User: The target is an archaeal winged helix-turn-helix transcriptional regulator, possibly just one domain of it: MKSHSVKRGENRDREILKYLAEQDWPVTTEMVAEKLGVSWNTAQTRLYKLMAEGKVRGRRVGRQNQWILSKNAKVDI

The starting binder is a nanobody: EVQLLESGGGLVQPGGSLRLSCAASGRTSSILAMGWFRQAPGKGREFVATINWSGGSAYYGDSVKGRFTISRDNSKNTAYLQMNSLRAEDTAVYYCAAAALEVDSSDESEIYVYWGQGTQVTVSS

Folding the sequences together gives this model.
Amino acid sequence: MKSHSVKRGENRDREILKYLAEQDWPVTTEMVAEKLGVSWNTAQTRLYKLMAEGKVRGRRVGRQNQWILSKNAKVDI
Amino acid sequence: EVQLLESGGGLVQPGGSLRLSCAASGRTSSILAMGWFRQAPGKGREFVATINWSGGSAYYGDSVKGRFTISRDNSKNTAYLQMNSLRAEDTAVYYCAAAALEVDSSDESEIYVYWGQGTQVTVSS
């Protein structure tokens, strides 16, 4: 069942996933932070959570983490 | 390449406390974050807490906020979950997870999630 009652934290997670789904290229933690209006650390902890849930994948390029949707992720937006 | 060993689970009465530990070994210098998830019988895996390895910023699931505290000890490559005010609904297998770089010496490396074996927490009177 699609969620019709979303807590604030889960709404931000959905926003991250929607943002990633709209991009052709991997996005950095900074880009996610700017999109959500939150700190780098907040964006980073949410991205790690989403990765542990199997919804995103990450890679380190230089000193930046880059993120994309997981191949098997289904975005429930 | 990262191995995780959980400890500290057990049986506790409602209102009690437990402290879980997750010790990392192997390529521990590649760890970027650690966290805890739990799975109760017949339910899906639920996010509990995560902590960034650099800087120690933490994030909590709504059901545990205010009761659980995640922390880390850099010198021991260990994350801890202090669980206070335990309730029957906290009964679950608790899994440690670590996000870490797949390889040591690349300009580009995948981030991989490693899982521990799980430790049972049972809250029962």
């Amino acid at each position: 069942m699609k969620s019709h009652s979303v807590k604030r934290g889960e709404n931000r997670d959905r926003e991250i996933l929607k943002y990633l789904a709209e991009q052709d290229w991997p996005v950095t933690t900074e880009m996610v932070a700017e999109k959500l209006g939150v700190s780098w650390n907040t964006a980073q902890t949410r991205l790690y959570k989403l990765m542990a849930e199997g919804k995103v994948r990450g890679r380190r390029v230089g000193r930046q983490n880059q993120w994309i949707l997981s191949k098997n992720a289904k975005v429930d937006i | 390449e990262v191995q995780l060993l959980e400890s500290g689970g057990g049986l506790v009465q409602p209102g009690g406390s437990l402290r879980l530990s997750c010790a990392a070994s192997g390529r521990t210098s590649s760890i970027l974050a650690m966290g805890w998830f739990r799975q109760a019988p017949g339910k899906g895996r639920e996010f509990v807490a995560t902590i960034n390895w650099s800087g120690g910023s933490a994030y909590y699931g709504d059901s545990v906020k205010g009761r659980f505290t995640i922390s880390r000890d850099n010198s021991k490559n260990t994350a801890y979950l202090q669980m206070n005010s335990l309730r029957a609904e906290d009964t679950a297998v608790y899994y440690c997870a670590a996000a870490a770089l797949e390889v040591d010496s690349s300009d580009e490396s995948e981030i991989y999630v490693y899982w521990g074996q799980g430790t049972q927490v049972t809250v029962s009177s």

Where does it sit?

Reply: Numbering each chain sequentially, the nanobody's CDR1, CDR2 and framework face a target helix running through Asn41, Thr45, Tyr48, Met51 and Ala52. CDR3 reaches that helix too, and pairs backbone to backbone with the target's strand and loop from Gly58 to Gly62. All structures and outcomes here are computed, by comparing predicted interfaces, rather than measured.

User: Which way does binding move with Leu32→Pro in CDR1 and Ser109→Thr in CDR3?

Reply: It is predicted to deteriorate. Leu32 rests against the target's Tyr48, and Ser109 makes a backbone hydrogen bond with its Arg60. The variant cannot be placed reliably, and neither swap can be singled out. The starting design stays.

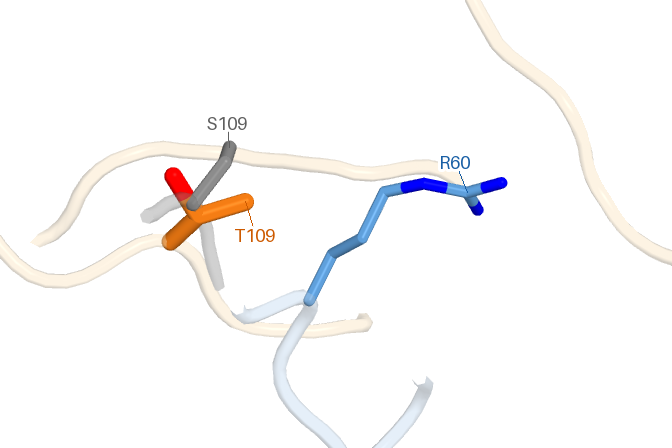
Ser109→Thr beside Arg60, with the old side chain gray, the new one orange and target residues blue. These views use one predicted model apiece and draw its polar contacts as dashes; the text goes by what most predictions agree on, which may be fewer bonds.

User: Would Ser57→Gln in CDR2 help or hurt?

Reply: Hurt, the prediction says. Ser57 touches and hydrogen-bonds to the target's Asn41. The longer glutamine may fit poorly there, but the variant's pose is too uncertain to tell. The swap is dropped.

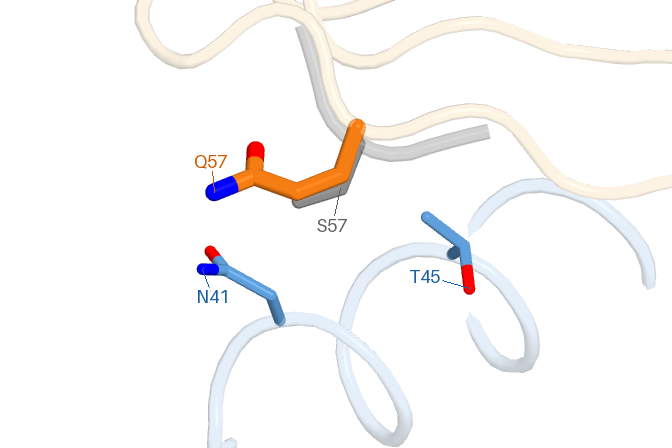
Ser57→Gln near the target's Asn41 and Thr45, with the variant laid onto the earlier design's pose.

User: True or false: Tyr112→Val in CDR3 would outperform the best design so far.

Reply: True, as modelled. Neither residue keeps a steady contact with the target, and the binder's Asn52 even loses touch with the target's Tyr48, so contacts don't explain the gain. Valine might suit the shape of CDR3 better. Val112 is carried forward.

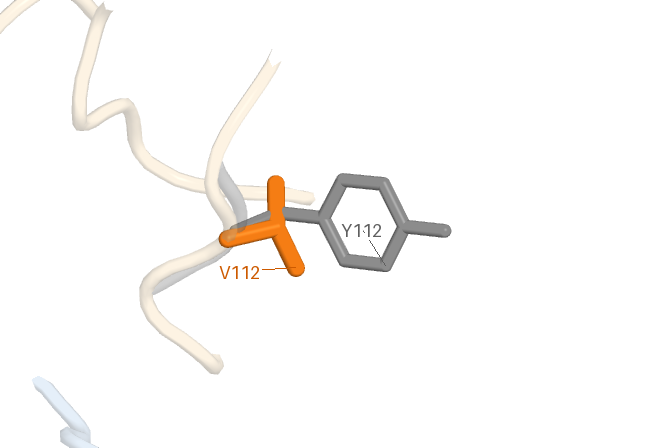
Tyr112→Val, with no target residue close enough to be drawn.

User: How does Glu110→Ser in CDR3 change affinity?

Reply: It lowers predicted affinity sharply. Glu110 only grazes the target's Gly58 and Arg59, yet with serine there is no dependable pose. This strand is rich in arginine, so the lost negative charge may matter. Glu110 stays.

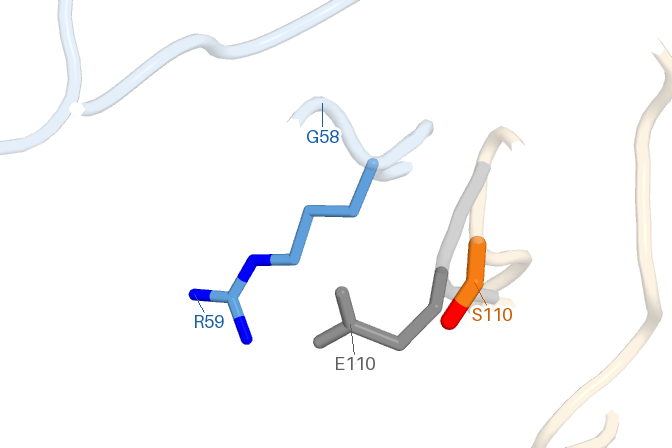
Glu110→Ser beside the target's Gly58 and Arg59.

User: Ala99→Trp with Asp107→Glu, both in CDR3: gain, loss or wash?

Reply: A large predicted gain. Ala99 touches only the target's Tyr48, whereas tryptophan spreads across Tyr48, Met51 and Ala52 and hydrogen-bonds to Tyr48's backbone. Glu107 keeps the aspartate's backbone bond to the target's Gly62.

Elsewhere, the binder's Tyr59 gains Asn41 and its Ile111 gains Trp67, while Leu32 leaves Tyr48 and Ser57 loses its hold on Asn41. The broad indole ring is a plausible cause, though this step cannot separate the swaps. Both are carried forward.

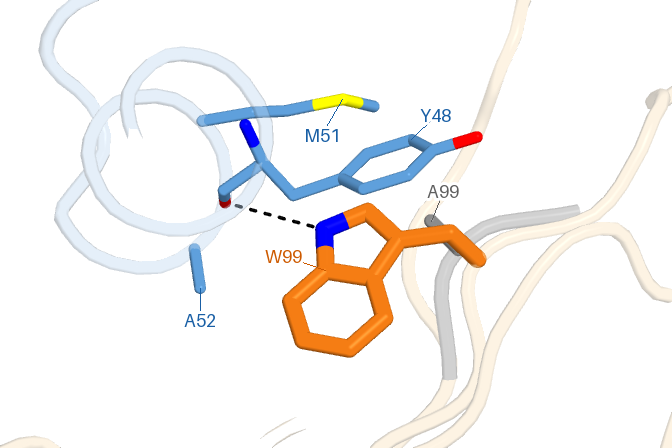
Ala99→Trp with the target's Tyr48, Met51 and Ala52.

User: In which direction does Ser109→Gln take binding?

Reply: Downward, in the prediction. The backbone bond to the target's Arg60 survives, so the contacts offer no explanation. A larger side chain may sit less comfortably in this paired stretch. Serine stays.

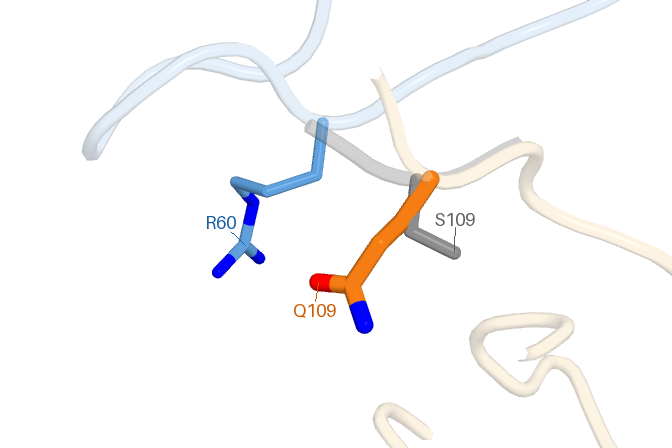
Ser109→Gln beside the target's Arg60.

User: Does Tyr59→Leu in CDR2 help or hurt?

Reply: Neither, really, as computed. Tyrosine lies against the target's Asn41 and Thr45. Leucine touches Thr45 and Arg46, while the binder's Ser57 picks up Asn41. The aromatic ring appears dispensable, but with no gain, the swap isn't kept.

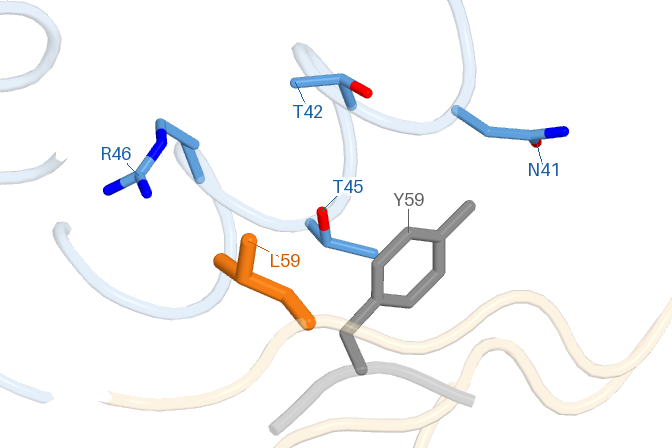
Tyr59→Leu among the target's Asn41, Thr42, Thr45 and Arg46.

User: True or false: Tyr59→His would beat the best design so far.

Reply: False, they are predicted to roughly tie. Histidine's smaller ring covers the same target residues, Asn41 and Thr45, and the binder's framework Phe47 now reaches Thr45 too. Tyr59 remains.

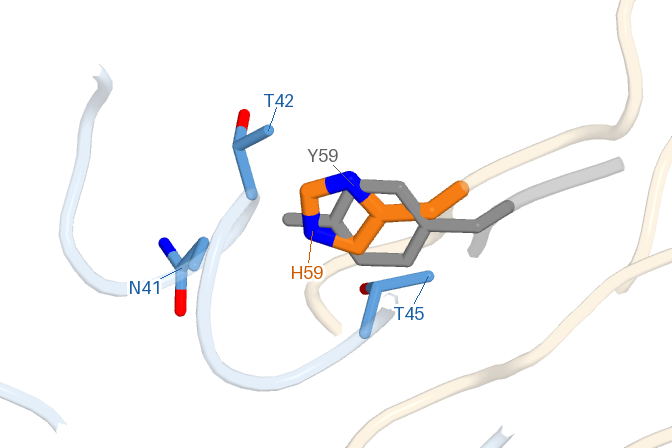
Tyr59→His near the target's Asn41, Thr42 and Thr45.

User: What does Tyr59→His together with Ser109→Asp do to affinity?

Reply: It is expected to lower it. His59 keeps tyrosine's contacts and adds a hydrogen bond to the target's Thr45, which Phe47 again touches. Asp109 retains the backbone bond to Arg60, but the binder's Glu107 loses its bond to Gly62, and Glu108 slips off Val61.

Since histidine alone is neutral, aspartate is the likely cause, even beside an arginine-rich strand. Neither swap is kept.

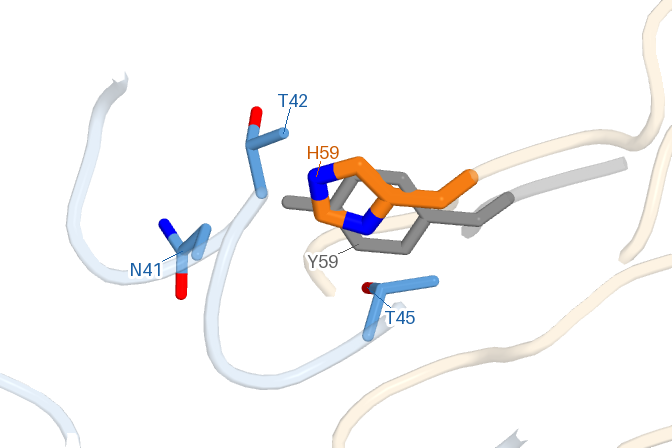
Tyr59→His, from the paired swap, with the target's Asn41, Thr42 and Thr45.

User: A quick check on Trp99→Ile plus Val113→Ile in CDR3: gain, loss or wash?

Reply: A large loss, as modelled. Ile99 touches only the target's Tyr48, giving up Met51, Ala52 and the hydrogen bond. Ile113 meets Ala52, where valine only brushes Met51.

The binder's Leu32 returns to Tyr48, its Asn52 bonds to Thr45, and Tyr59 trades Asn41 for Arg46. Losing the indole looks costly, although the second swap may contribute. Both are dropped.

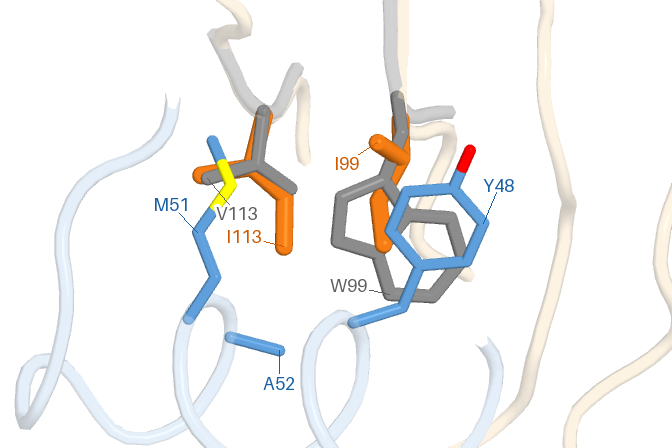
Trp99→Ile and Val113→Ile with the target's Tyr48, Met51 and Ala52.

User: Which way does binding go with Trp99→Val and, also in CDR3, Glu108→Trp?

Reply: It is predicted to deteriorate steeply. Val99 reaches only the target's Tyr48. Trp108 still lies against Arg59 and Val61 but, being uncharged, cannot make glutamate's salt bridge to Arg59.

The binder's Glu107 also loses Gly62 and Tyr59 loses Asn41, though Val113 settles against Met51. Either swap could account for the drop, and neither is kept.

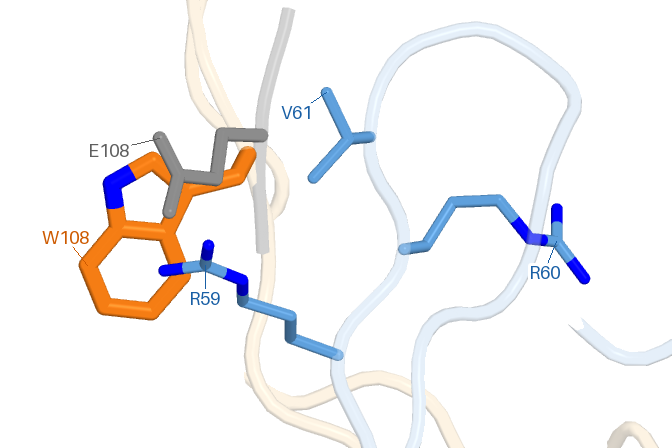
Glu108→Trp beside the target's Arg59, Arg60 and Val61.

User: Would Tyr59→Ala with Ser106→Thr in CDR3 help or hurt?

Reply: Neither, by the prediction. Alanine keeps the target's Thr45 but not Asn41. The binder's Phe47 meets Thr45 and Ser57 bonds to Asn41, perhaps compensating. Thr106, like serine, merely skims the target's Gly62. The best design so far is unchanged.

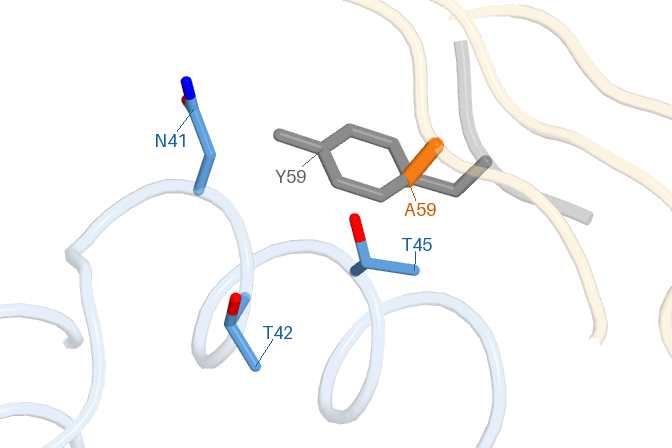
Tyr59→Ala near the target's Asn41, Thr42 and Thr45.

User: True or false: Ser57→Asp would outperform the best design so far.

Reply: False, the computed result is about even. Serine by now has only slight contact with the target's Asn41, and aspartate makes a hydrogen bond to it. That bond may merely replace bonds to water, leaving little net benefit. Ser57 stays.

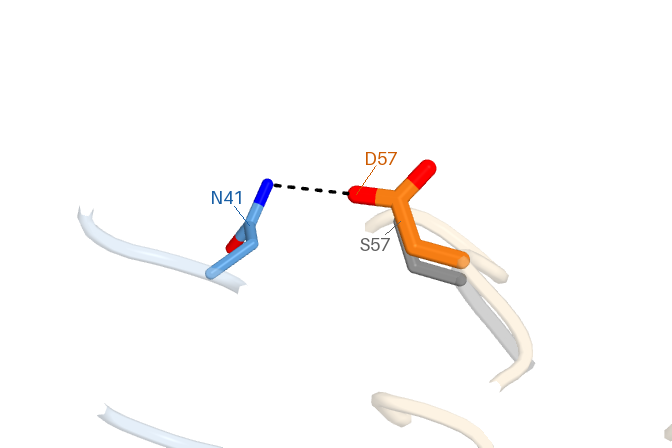
Ser57→Asp beside the target's Asn41.

User: How do Tyr59→Thr and, in CDR3, Ile111→Phe change affinity?

Reply: They leave predicted affinity about the same. Thr59 gives up the target's Asn41 but touches and hydrogen-bonds to Thr45. Phe111 keeps isoleucine's contacts with Met51, Gly58, Arg59, Asn65 and Trp67, plus the backbone bond to Gly58.

It also reaches Arg60, which the binder's Leu101 loses, while Val113 closes on Met51. The patch seems to accept either hydrophobic side chain. Neither swap is carried forward.

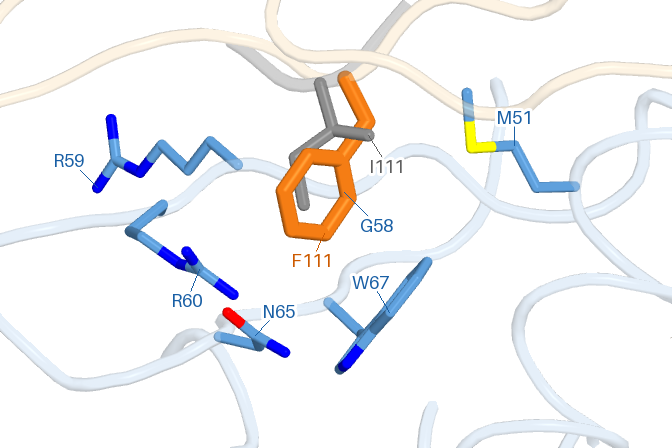
Ile111→Phe among the target's Met51, Gly58, Arg59, Arg60, Asn65 and Trp67.

User: Ser109→Tyr: gain, loss or wash?

Reply: A predicted loss. The backbone bond to the target's Arg60 holds, but the ring adds no contact, and the binder's Glu107 loses its bond to Gly62. As with glutamine and aspartate, something larger than serine may disturb how CDR3 lies along the strand. Serine is retained.

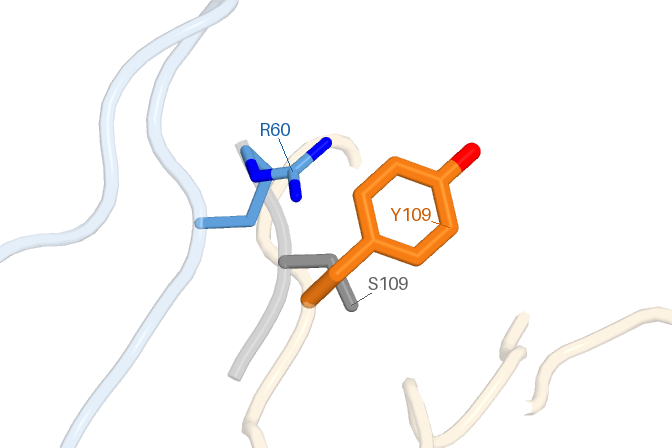
Ser109→Tyr beside the target's Arg60.

User: In which direction does Trp99→Leu move binding?

Reply: Far downward, in the prediction. Leucine touches the target's Tyr48 and Met51, but misses Ala52 and has no ring NH to offer Tyr48's backbone. The binder's Leu32 regains Tyr48, and Tyr59 shifts from Asn41 to bond with Arg46.

This single swap isolates Trp99 and, with the isoleucine and valine results, suggests that hydrophobicity alone is not enough there. Tryptophan stays.

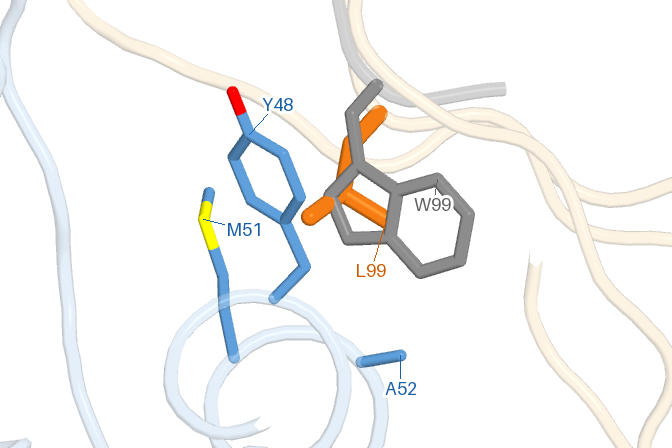
Trp99→Leu with the target's Tyr48, Met51 and Ala52.

User: Which design comes out best overall?

Reply: The one carrying Ala99→Trp, Asp107→Glu and Tyr112→Val. It is predicted to bind far better than the start, with a confidently modelled interface: EVQLLESGGGLVQPGGSLRLSCAASGRTSSILAMGWFRQAPGKGREFVATINWSGGSAYYGDSVKGRFTISRDNSKNTAYLQMNSLRAEDTAVYYCAAWALEVDSSEESEIVVYWGQGTQVTVSS

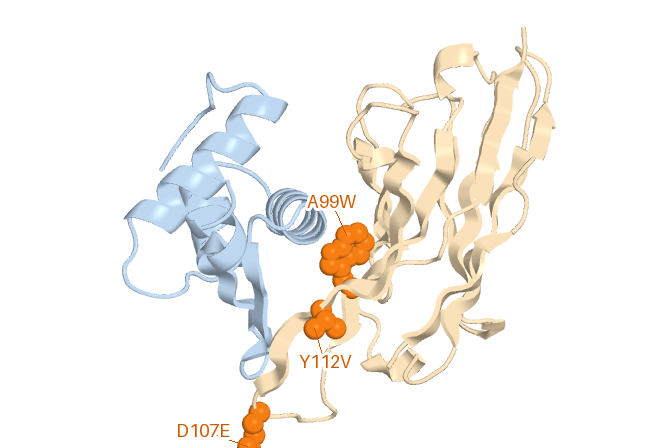
The whole final complex, with the target pale blue, the binder pale orange and the side chains that differ from the start as orange spheres.

User: So what does this target want from a binder?

Reply: On the target's helix, the predictions favor tryptophan at binder position 99, covering Tyr48, Met51 and Ala52 and donating a hydrogen bond. The binder's Ala33, Phe37, Phe47 and Trp115 add contacts around it.

Along the target's strand and loop, they favor backbone pairing from binder positions 107, 109 and 111, with a small serine at 109 and a sizeable hydrophobic residue at 111. They also favor keeping Glu108 and Glu110, which in the final model form salt bridges with the target's Arg59 and Arg57, though Glu108 is never changed alone. Glu107's own contribution is unresolved, and valine beats tyrosine at 112 without steady target contact.

Binder position 59 tolerates varied side chains, and extra hydrogen bonds from 57 or 59 bring no evident gain. The predictions argue against smaller aliphatic residues at 99, larger residues at 109, serine at 110 and, at least in the starting design, glutamine at 57.